A leucine on one of the target's helices, touched by both CDR1 and CDR2 of the starting nanobody, is the landmark of this site. The target is an Rha family transcriptional regulator from Comamonadaceae, possibly just one domain of it. None of these binders has been made or tested, so every structure and binding effect is a prediction.

Target sequence: MNAQATQIIRALGGSSAAARLFGIAVPSVTKWKKSGIPRPRMMFLELARPDLLVDIDINAATSKAEAPAVQDVAHA

Starting nanobody: QVKLQESGGGLVQPGESLTLSCAVSVRLDSNFIAGWYRQAPGKQREMVASINSSGIAVYLDSVKGRFTVSRDNTKNTVKLQMNSLKPEDTAIYYCNALRRLRRGYSLYWGQGTQVTVSS

The predicted pose of the binder on its target:
């Protein structure tokens, strides 16, 4: 679970409301509660809803592209 | 600390133009997202226009094509060009800035400038 991304999605009014805002399917938004919000979507929120981001850790809320196993080996 | 100061508000007739300016007390670098909000009496504050360091802007639907937001990082200013003004644009206009920090964001607000489009 990504707590920061989940907090943002809840503040937007839930997965359905967020999906309407971004013009995308609800399952895509629901996935962000686990993986984080993609960078382009975070950049849009910075423009459109900066009020929601004030207490948010940017790196924690934003999705990561790398495989966890590769990162775990490098940093353990 | 970041200080924002709006200017350029006033009284105009419908169809006229105004340019709002916002002076930013620190260097307006790539970590800033700047914007304009407005609040009419008895209404909630609403986003009018925002712009990031790459020049990508978003607008409230009712102002698209009439308002243009821009930023001048050399002069540390953010501007809102308001054309074809309508009575429903009457509000206090606030400059804001969202600053990316290493671990989060900070949000700063100006004191506001009144725009009145005559009835």
């Amino acid at each position: 679970m990504n707590a920061q991304a989940t907090q943002i999605i809840r503040a937007l009014g839930g997965s359905s409301a967020a999906a309407r805002l971004f013009g995308i399917a609800v399952p895509s938004v629901t996935k962000w509660k686990k993986s984080g919000i993609p960078r382009p979507r975070m950049m849009f929120l910075e423009l459109a809803r900066p009020d929601l981001l004030v207490d948010i850790d940017i790196n924690a809320a934003t999705s990561k592209a790398e495989a966890p196993a590769v990162q775990d080996v490098a940093h353990a | 600390q970041v200080k924002l100061q709006e200017s350029g508000g006033g009284l105009v007739q419908p169809g006229e133009s105004l340019t709002l300016s916002c002076a930013v007390s620190v260097r307006l670098d790539s970590n800033f997202i700047a914007g304009w909000y407005r609040q009419a009496p008895g209404k909630q504050r609403e986003m009018v226009a925002s712009i990031n360091s790459s020049g990508i802007a978003v607008y409230l639907d009712s102002v698209k094509g009439r308002f243009t937001v821009s930023r001048d990082n050399t002069k540390n200013t953010v501007k809102l060009q308001m054309n074809s003004l309508k009575p429903e644009d009457t509000a206090i206009y606030y400059c804001n800035a969202l600053r990316r920090l290493r671990r989060g964001y900070s949000l700063y607000w100006g004191q506001g400038t009144q725009v009145t489009v005559s009835s």

Numbering runs sequentially along each chain, not by an antibody scheme. That leucine is Leu47, and the binder meets it with Ile33, Ser50 and Val58. From CDR3, Leu98, Arg100 and Tyr105 gather around the target's Glu46, while Leu107 rests on the target's Pro50 and Val54. This design is the current lead to begin with.

Engineered into CDR2 of the current lead, Ser50Ala greatly loosens predicted binding. The serine lies against the target's Leu47 and hydrogen bonds to its backbone, whereas the alanine variant cannot be placed reliably. Since alanine lacks only the hydroxyl, that bond is probably an important anchor.

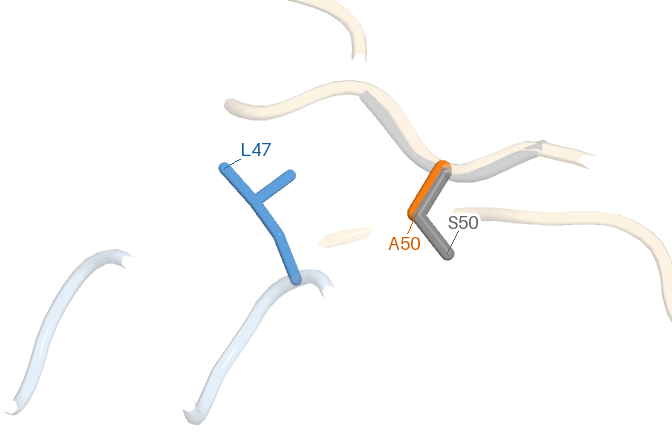
Ser50Ala by target Leu47, laid onto the earlier pose, with the old side chain gray, the new one orange and the target's residues blue. Throughout, dashed lines are the polar contacts of just the one model drawn; a bond that most other predictions lack is treated as absent in the text.

With Ser50Phe+Asn52Phe in CDR2, the binder is predicted to fall far short of the current lead. Asn52 only grazes the target's Met43 and Leu47, and the variant has no convincing docked position. Losing the serine hydroxyl and crowding the helix with rings could both contribute.

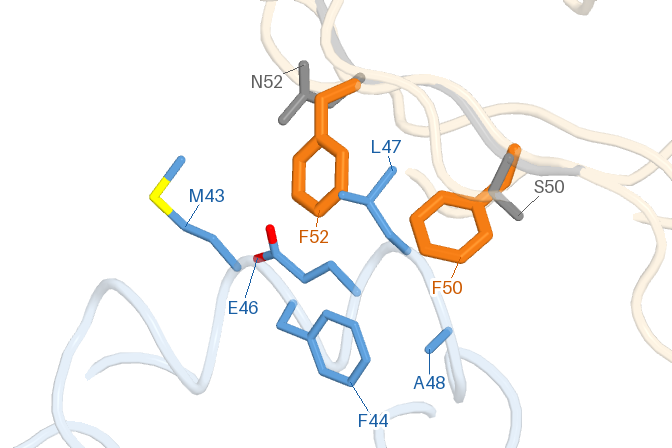
Ser50Phe+Asn52Phe laid onto the earlier pose, near target Met43, Glu46 and Leu47.

For modelled binding, Leu101Gly in CDR3 is very harmful. The leucine hardly reaches the target's Ile58, so its contacts don't explain why the binding mode becomes uncertain. Glycine may make the loop too flexible.

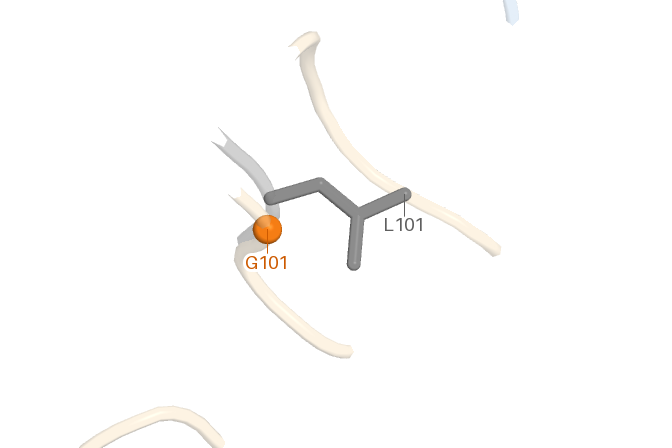
Leu101Gly, with no target residue close enough to draw.

With Gly104Arg in CDR3, the binder is expected to hold the target more firmly. Glycine merely skims the target's Ile56, Asp57 and Ile58, while arginine lies against Asp57 and hydrogen bonds to the backbone of Asp55. A positive side chain plausibly suits this acidic loop. The binder's Tyr105 also gains contact with target Met42 and pairs its backbone with target Asp55 and Ile56, although Arg100 loses its packing against Glu46. This variant becomes the current lead.

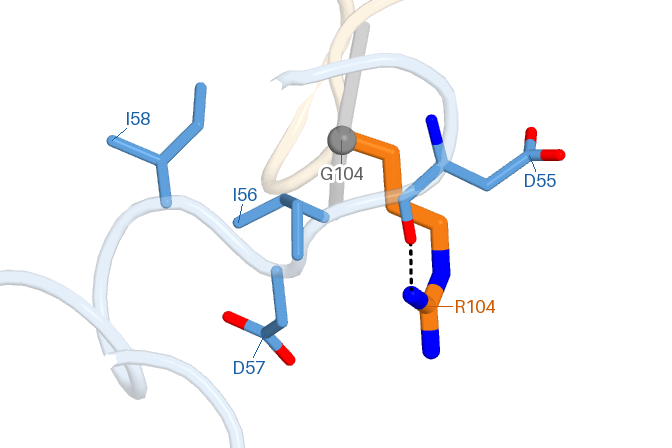
Gly104Arg beside target Asp55, Ile56, Asp57 and Ile58.

Introduced next door, Tyr105His sharply weakens predicted binding. Histidine keeps the hydrogen bond to the target's Glu46 but loses touch with Met42 and Ile56. The binder's Arg100 and Arg103 also lose their contacts with target Ile58. The larger, less polar tyrosine appears to fill a hydrophobic patch and brace the surrounding loop.

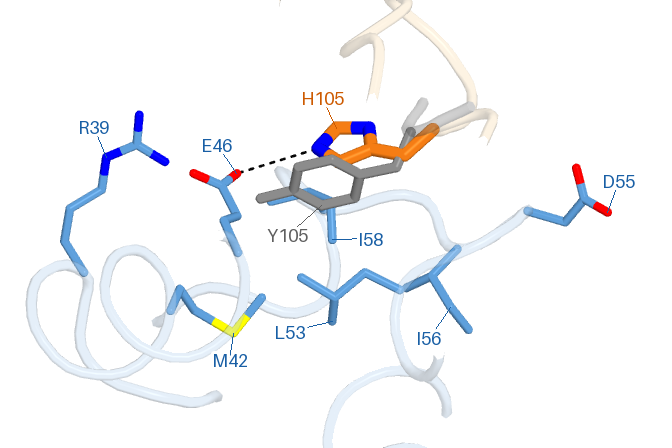
Tyr105His among target Met42, Glu46, Leu53, Ile56 and Ile58.

With Ile33Phe+Asn52Ser in CDR1 and CDR2, the binder badly underperforms the current lead in the predictions. Ile33 normally sits against the target's Glu46 and Leu47, with Asn52 at the fringe, and the variant yields no trustworthy complex. The ring may be too bulky, but the two replacements can't be separated here.

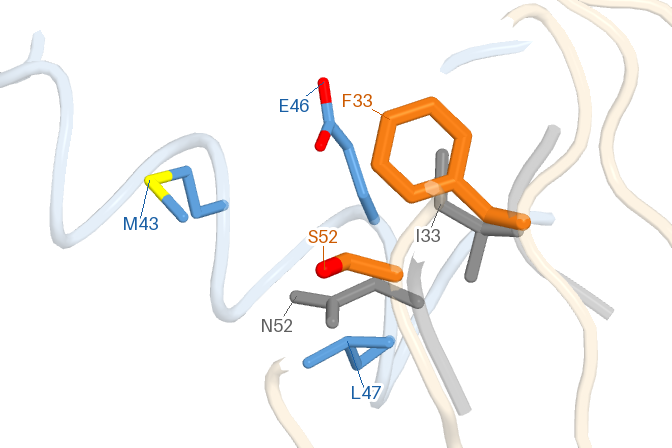
Ile33Phe+Asn52Ser near target Met43, Glu46 and Leu47.

For computed binding, Arg104Gly+Tyr105Phe is severely damaging. It removes both the arginine that bonds to the target's Asp55 backbone and the hydroxyl that bonds to Glu46, and the binder's placement becomes unreliable. Reverting position 104 presumably costs something by itself, so the hydroxyl's share is unknown.

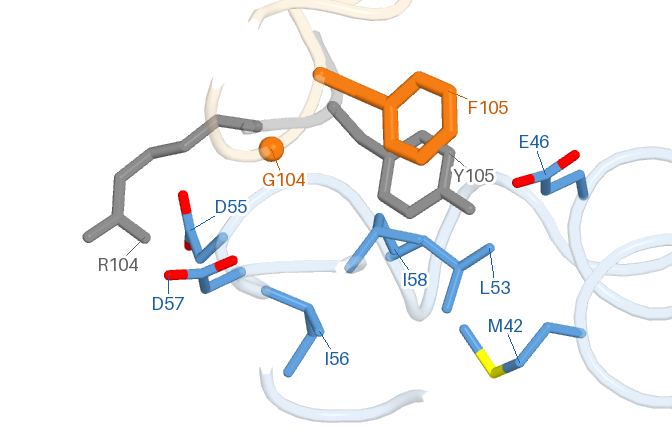
Arg104Gly+Tyr105Phe with target Glu46, Leu53, Asp55 and Asp57.

With Ile56Leu+Leu107Phe, the binder is predicted to hold the target less firmly. Its new Leu56 in CDR2 settles against target Leu47, and Phe107 in CDR3 covers target Pro50 and Val54 as leucine did. The binder's Met47 and Leu98 even pick up target Ala48 and Leu53, respectively. These contacts don't explain the decline, and show that touching more need not mean fitting better.

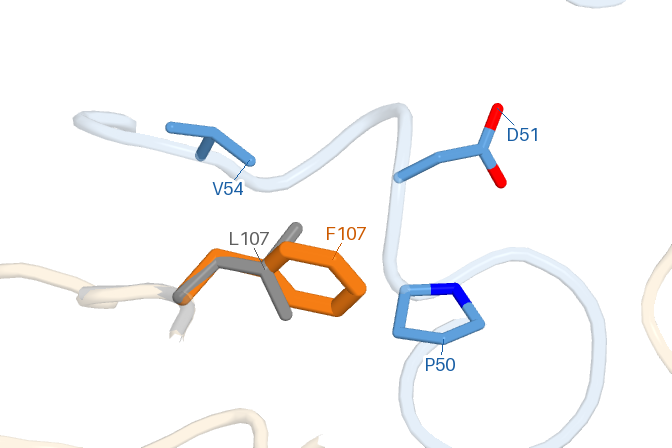
Leu107Phe by target Pro50, Asp51 and Val54, with the old binder laid onto the new pose.

Built into the current lead alone, Leu107Tyr greatly loosens modelled binding. Tyrosine retains the target's Pro50 and Val54 and reaches Asp51, but the binder's Tyr105 stops packing against target Ile56. A ring at 107 may nudge CDR3 out of its preferred fit, which would also agree with the phenylalanine variant.

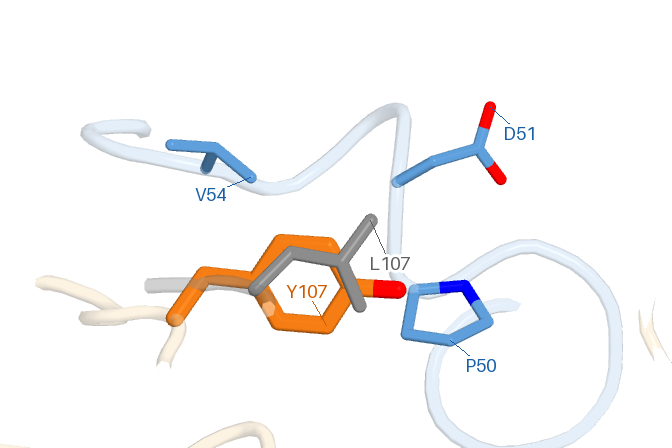
Leu107Tyr against target Pro50, Asp51 and Val54.

With only Ser50Phe in place, the binder is predicted to trail the current lead by a wide margin. No dependable complex emerges. Small and large nonpolar residues fare similarly here, pointing again to the serine's hydrogen bond with the target's Leu47 backbone.

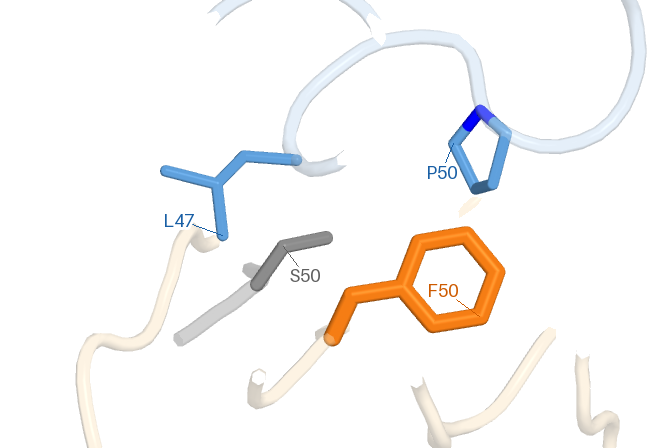
Ser50Phe near target Leu47 and Pro50.

For predicted binding, Ile51Val+Arg104Lys is essentially inconsequential. Either residue at CDR2 position 51 only brushes the target's Leu47. Lysine keeps the bond to the target's Asp55 backbone and lies along Asp55 and Asp57, suggesting that either long, positive side chain can serve. The current lead stays as it is.

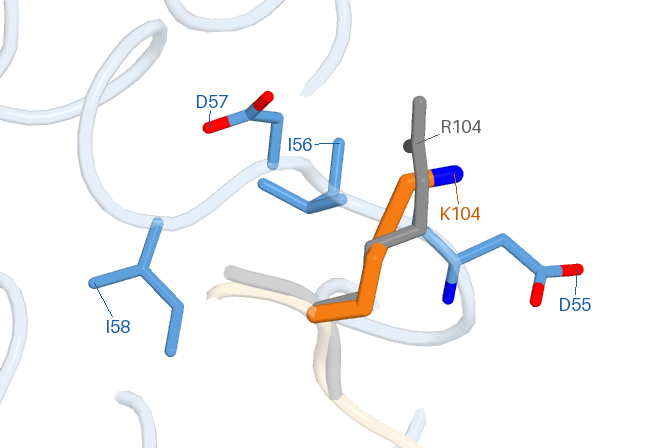
Arg104Lys alongside target Asp55 and Asp57.

With Ala34Leu+Arg103Ser, the binder is computed to grip the target more firmly. Position 34 in CDR1 makes no consistent target contact before or after. In CDR3, Ser103 preserves the backbone pairing with target Ile58 and adds a hydrogen bond to Asn59. That bond may help, but so might an internal effect of Leu34. Both replacements are carried forward.

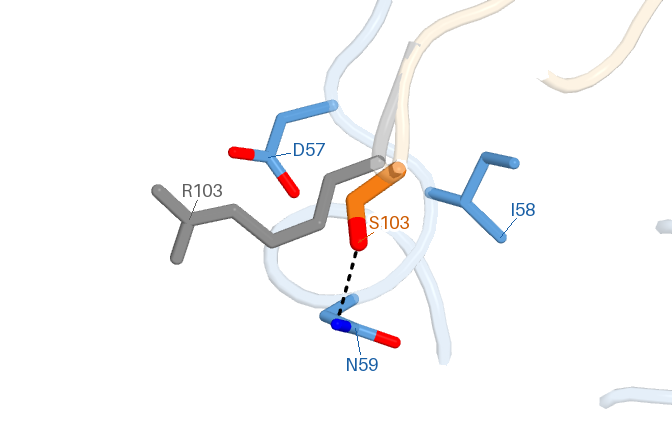
Arg103Ser beside target Asp57, Ile58 and Asn59.

Engineered into CDR3 of this new lead, Arg100Val tightens predicted binding. Arginine forms a salt bridge with the target's Glu46 and leans on Ile58, but it also sits near the target's positive Arg39. Valine only grazes Ile58, so relief from repulsion may outweigh the lost bridge. Nearby, Ser103 switches its hydrogen bond from target Asn59 to Asp57, and Arg104 shifts its packing from Asp57 to Asp55. Val100 joins the current lead.

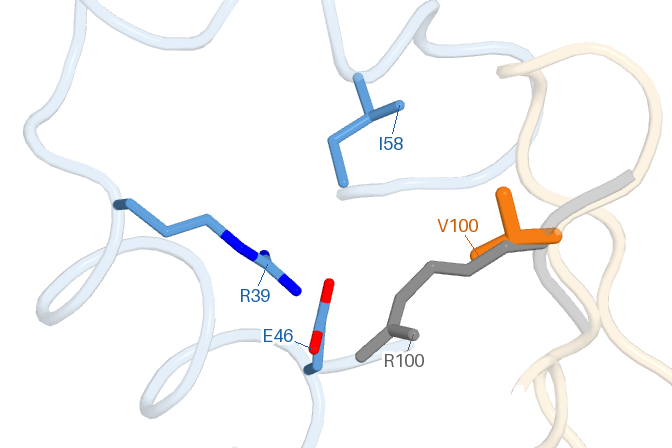
Arg100Val near target Arg39, Glu46 and Ile58.

With Val100Ala+Ser103Tyr in place, the binder is expected to do far worse than the current lead. Alanine, like valine, scarcely meets the target's Ile58. Tyr103 keeps the backbone pairing and rests on target Asn59, but gives up the hydrogen bond to Asp57. That loss is a plausible cause, though trimming the valine could matter too.

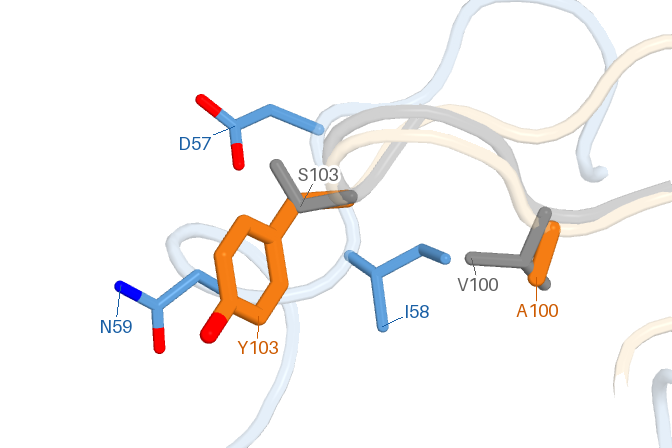
Val100Ala+Ser103Tyr with target Asp57, Ile58 and Asn59.

For modelled binding, Ile56His in the binder's CDR2 makes little difference. Histidine rests against the target's Leu47, which isoleucine only brushes, yet the closer contact brings no clear benefit. This looks like a peripheral position, and the current lead keeps its isoleucine.

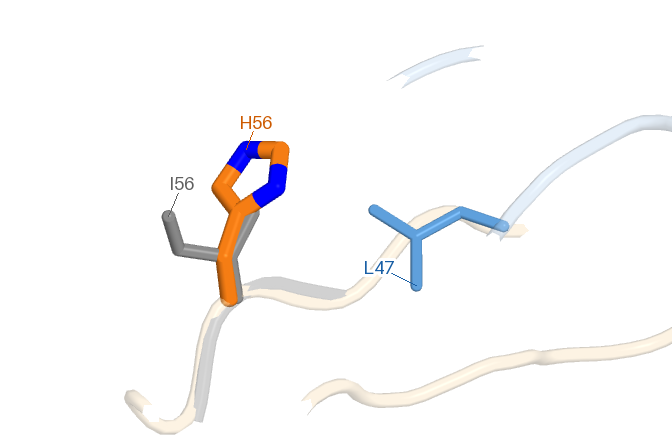
The binder's Ile56His next to target Leu47.

With Arg104Tyr, the binder is predicted to hold the target much less firmly. Where arginine hydrogen bonds to the target's Asp55 backbone, tyrosine leaves the whole binding mode in doubt. Given that lysine is tolerated, charge and flexibility seem to matter more here than size.

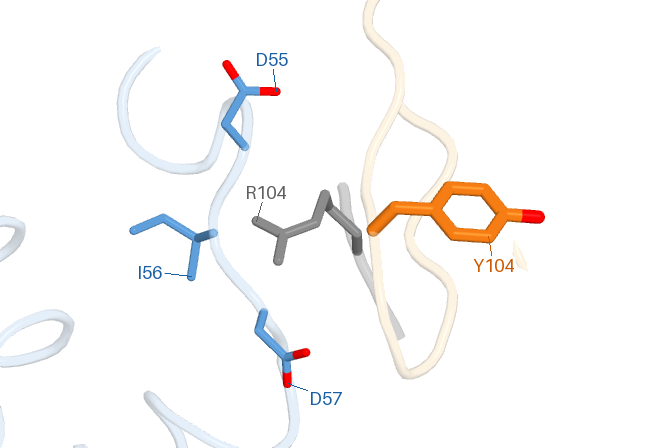
Arg104Tyr laid onto the earlier pose, by target Asp55, Ile56 and Asp57.

Placed in CDR1 of the current lead, Ile33Tyr strongly weakens computed binding. Tyrosine gains a hydrogen bond to the target's Glu46 but loses isoleucine's contact with Leu47. An aliphatic side chain against that leucine is apparently worth more, consistent with the earlier variant containing Phe33.

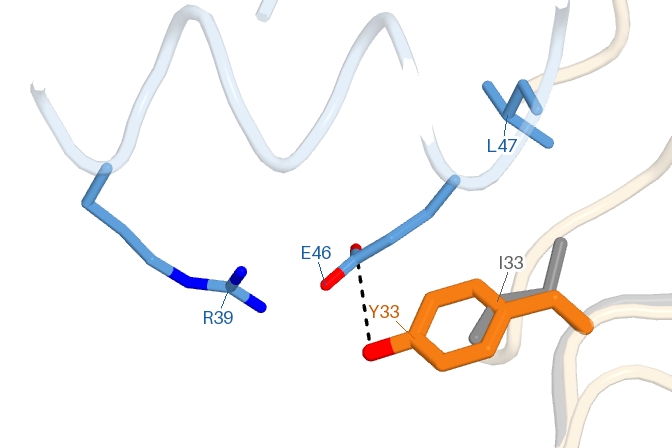
Ile33Tyr near target Arg39, Glu46 and Leu47.

With Tyr105Thr in place, the binder falls far below the current lead in predicted binding. Threonine hydrogen bonds to the target's backbone at Leu53, Asp55 and Ile56, but loses the Glu46 bond and all of the ring's packing except against Ile58. The binder's Ser103 and Arg104 lose their hydrogen bonds too. As with histidine, a smaller residue seems unable to support this stretch of CDR3.

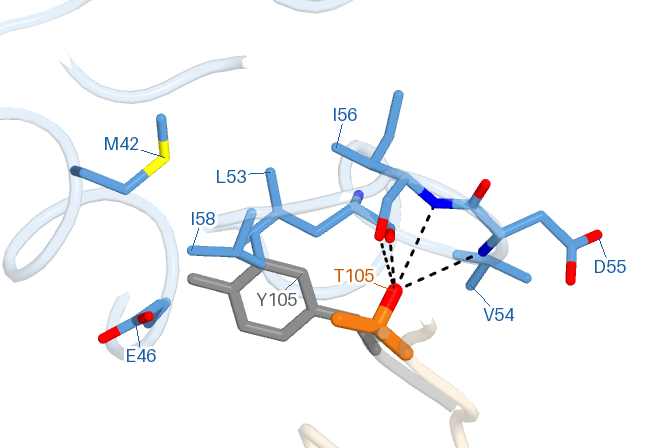
Tyr105Thr among target Met42, Glu46, Leu53, Asp55, Ile56 and Ile58.

For expected binding, Ile51Val+Arg104Ser is very harmful. The binder docks differently, with Ser104 against the target's Ala69 instead of Asp55, and Val51 making no lasting contact. Because Ile51Val is tolerated alongside lysine in an earlier lead, losing the long, positive side chain is the likelier cause.

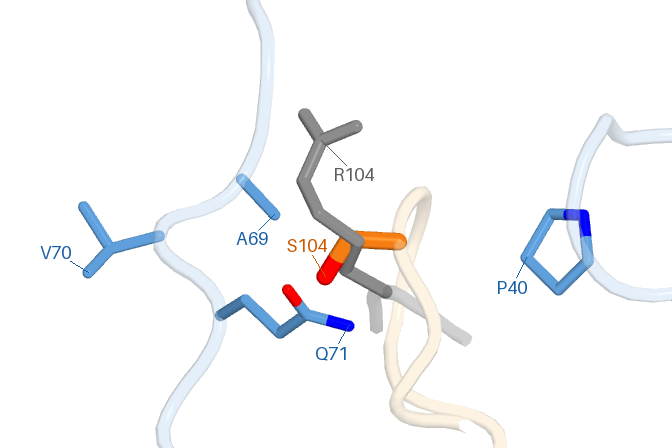
Arg104Ser near target Pro40, Ala69, Val70 and Gln71, with the old binder laid onto the new pose.

The best design overall is Ala34Leu+Arg100Val+Arg103Ser+Gly104Arg. It is predicted to bind far better than the starting nanobody, and its interface is modelled with confidence.

Final sequence: QVKLQESGGGLVQPGESLTLSCAVSVRLDSNFILGWYRQAPGKQREMVASINSSGIAVYLDSVKGRFTVSRDNTKNTVKLQMNSLKPEDTAIYYCNALRVLRSRYSLYWGQGTQVTVSS

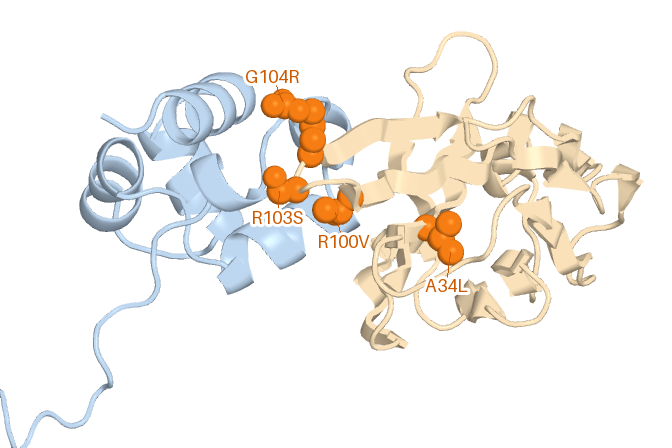
The final complex, with the target pale blue, the binder pale orange and the side chains that differ from the start as orange spheres.

So what does this target want? On the helical side, the predictions favor aliphatic residues and a small hydrogen-bonding anchor. The binder's Ile33 and Val58 cover target Leu47, while Ser50 bonds to its backbone. Leu98, Leu107 and framework Tyr37 surround target Pro50.

Along the target's acidic loop, they favor a CDR3 that pairs backbone to backbone with Asp55, Ile56 and Ile58. Binder position 105 does best with tyrosine, which spans the hydrophobic patch and bonds to target Glu46. Position 104 suits arginine or lysine, and 103 suits serine, though its benefit is seen only together with Leu34. At position 100, near target Arg39, neutral valine is preferred to arginine.

The predictions argue against removing the binder's Ser50 hydroxyl, shrinking Tyr105, putting glycine at 101, leaving 104 uncharged, or placing aromatic rings at 33 or 107, even when the replacement offers a new contact.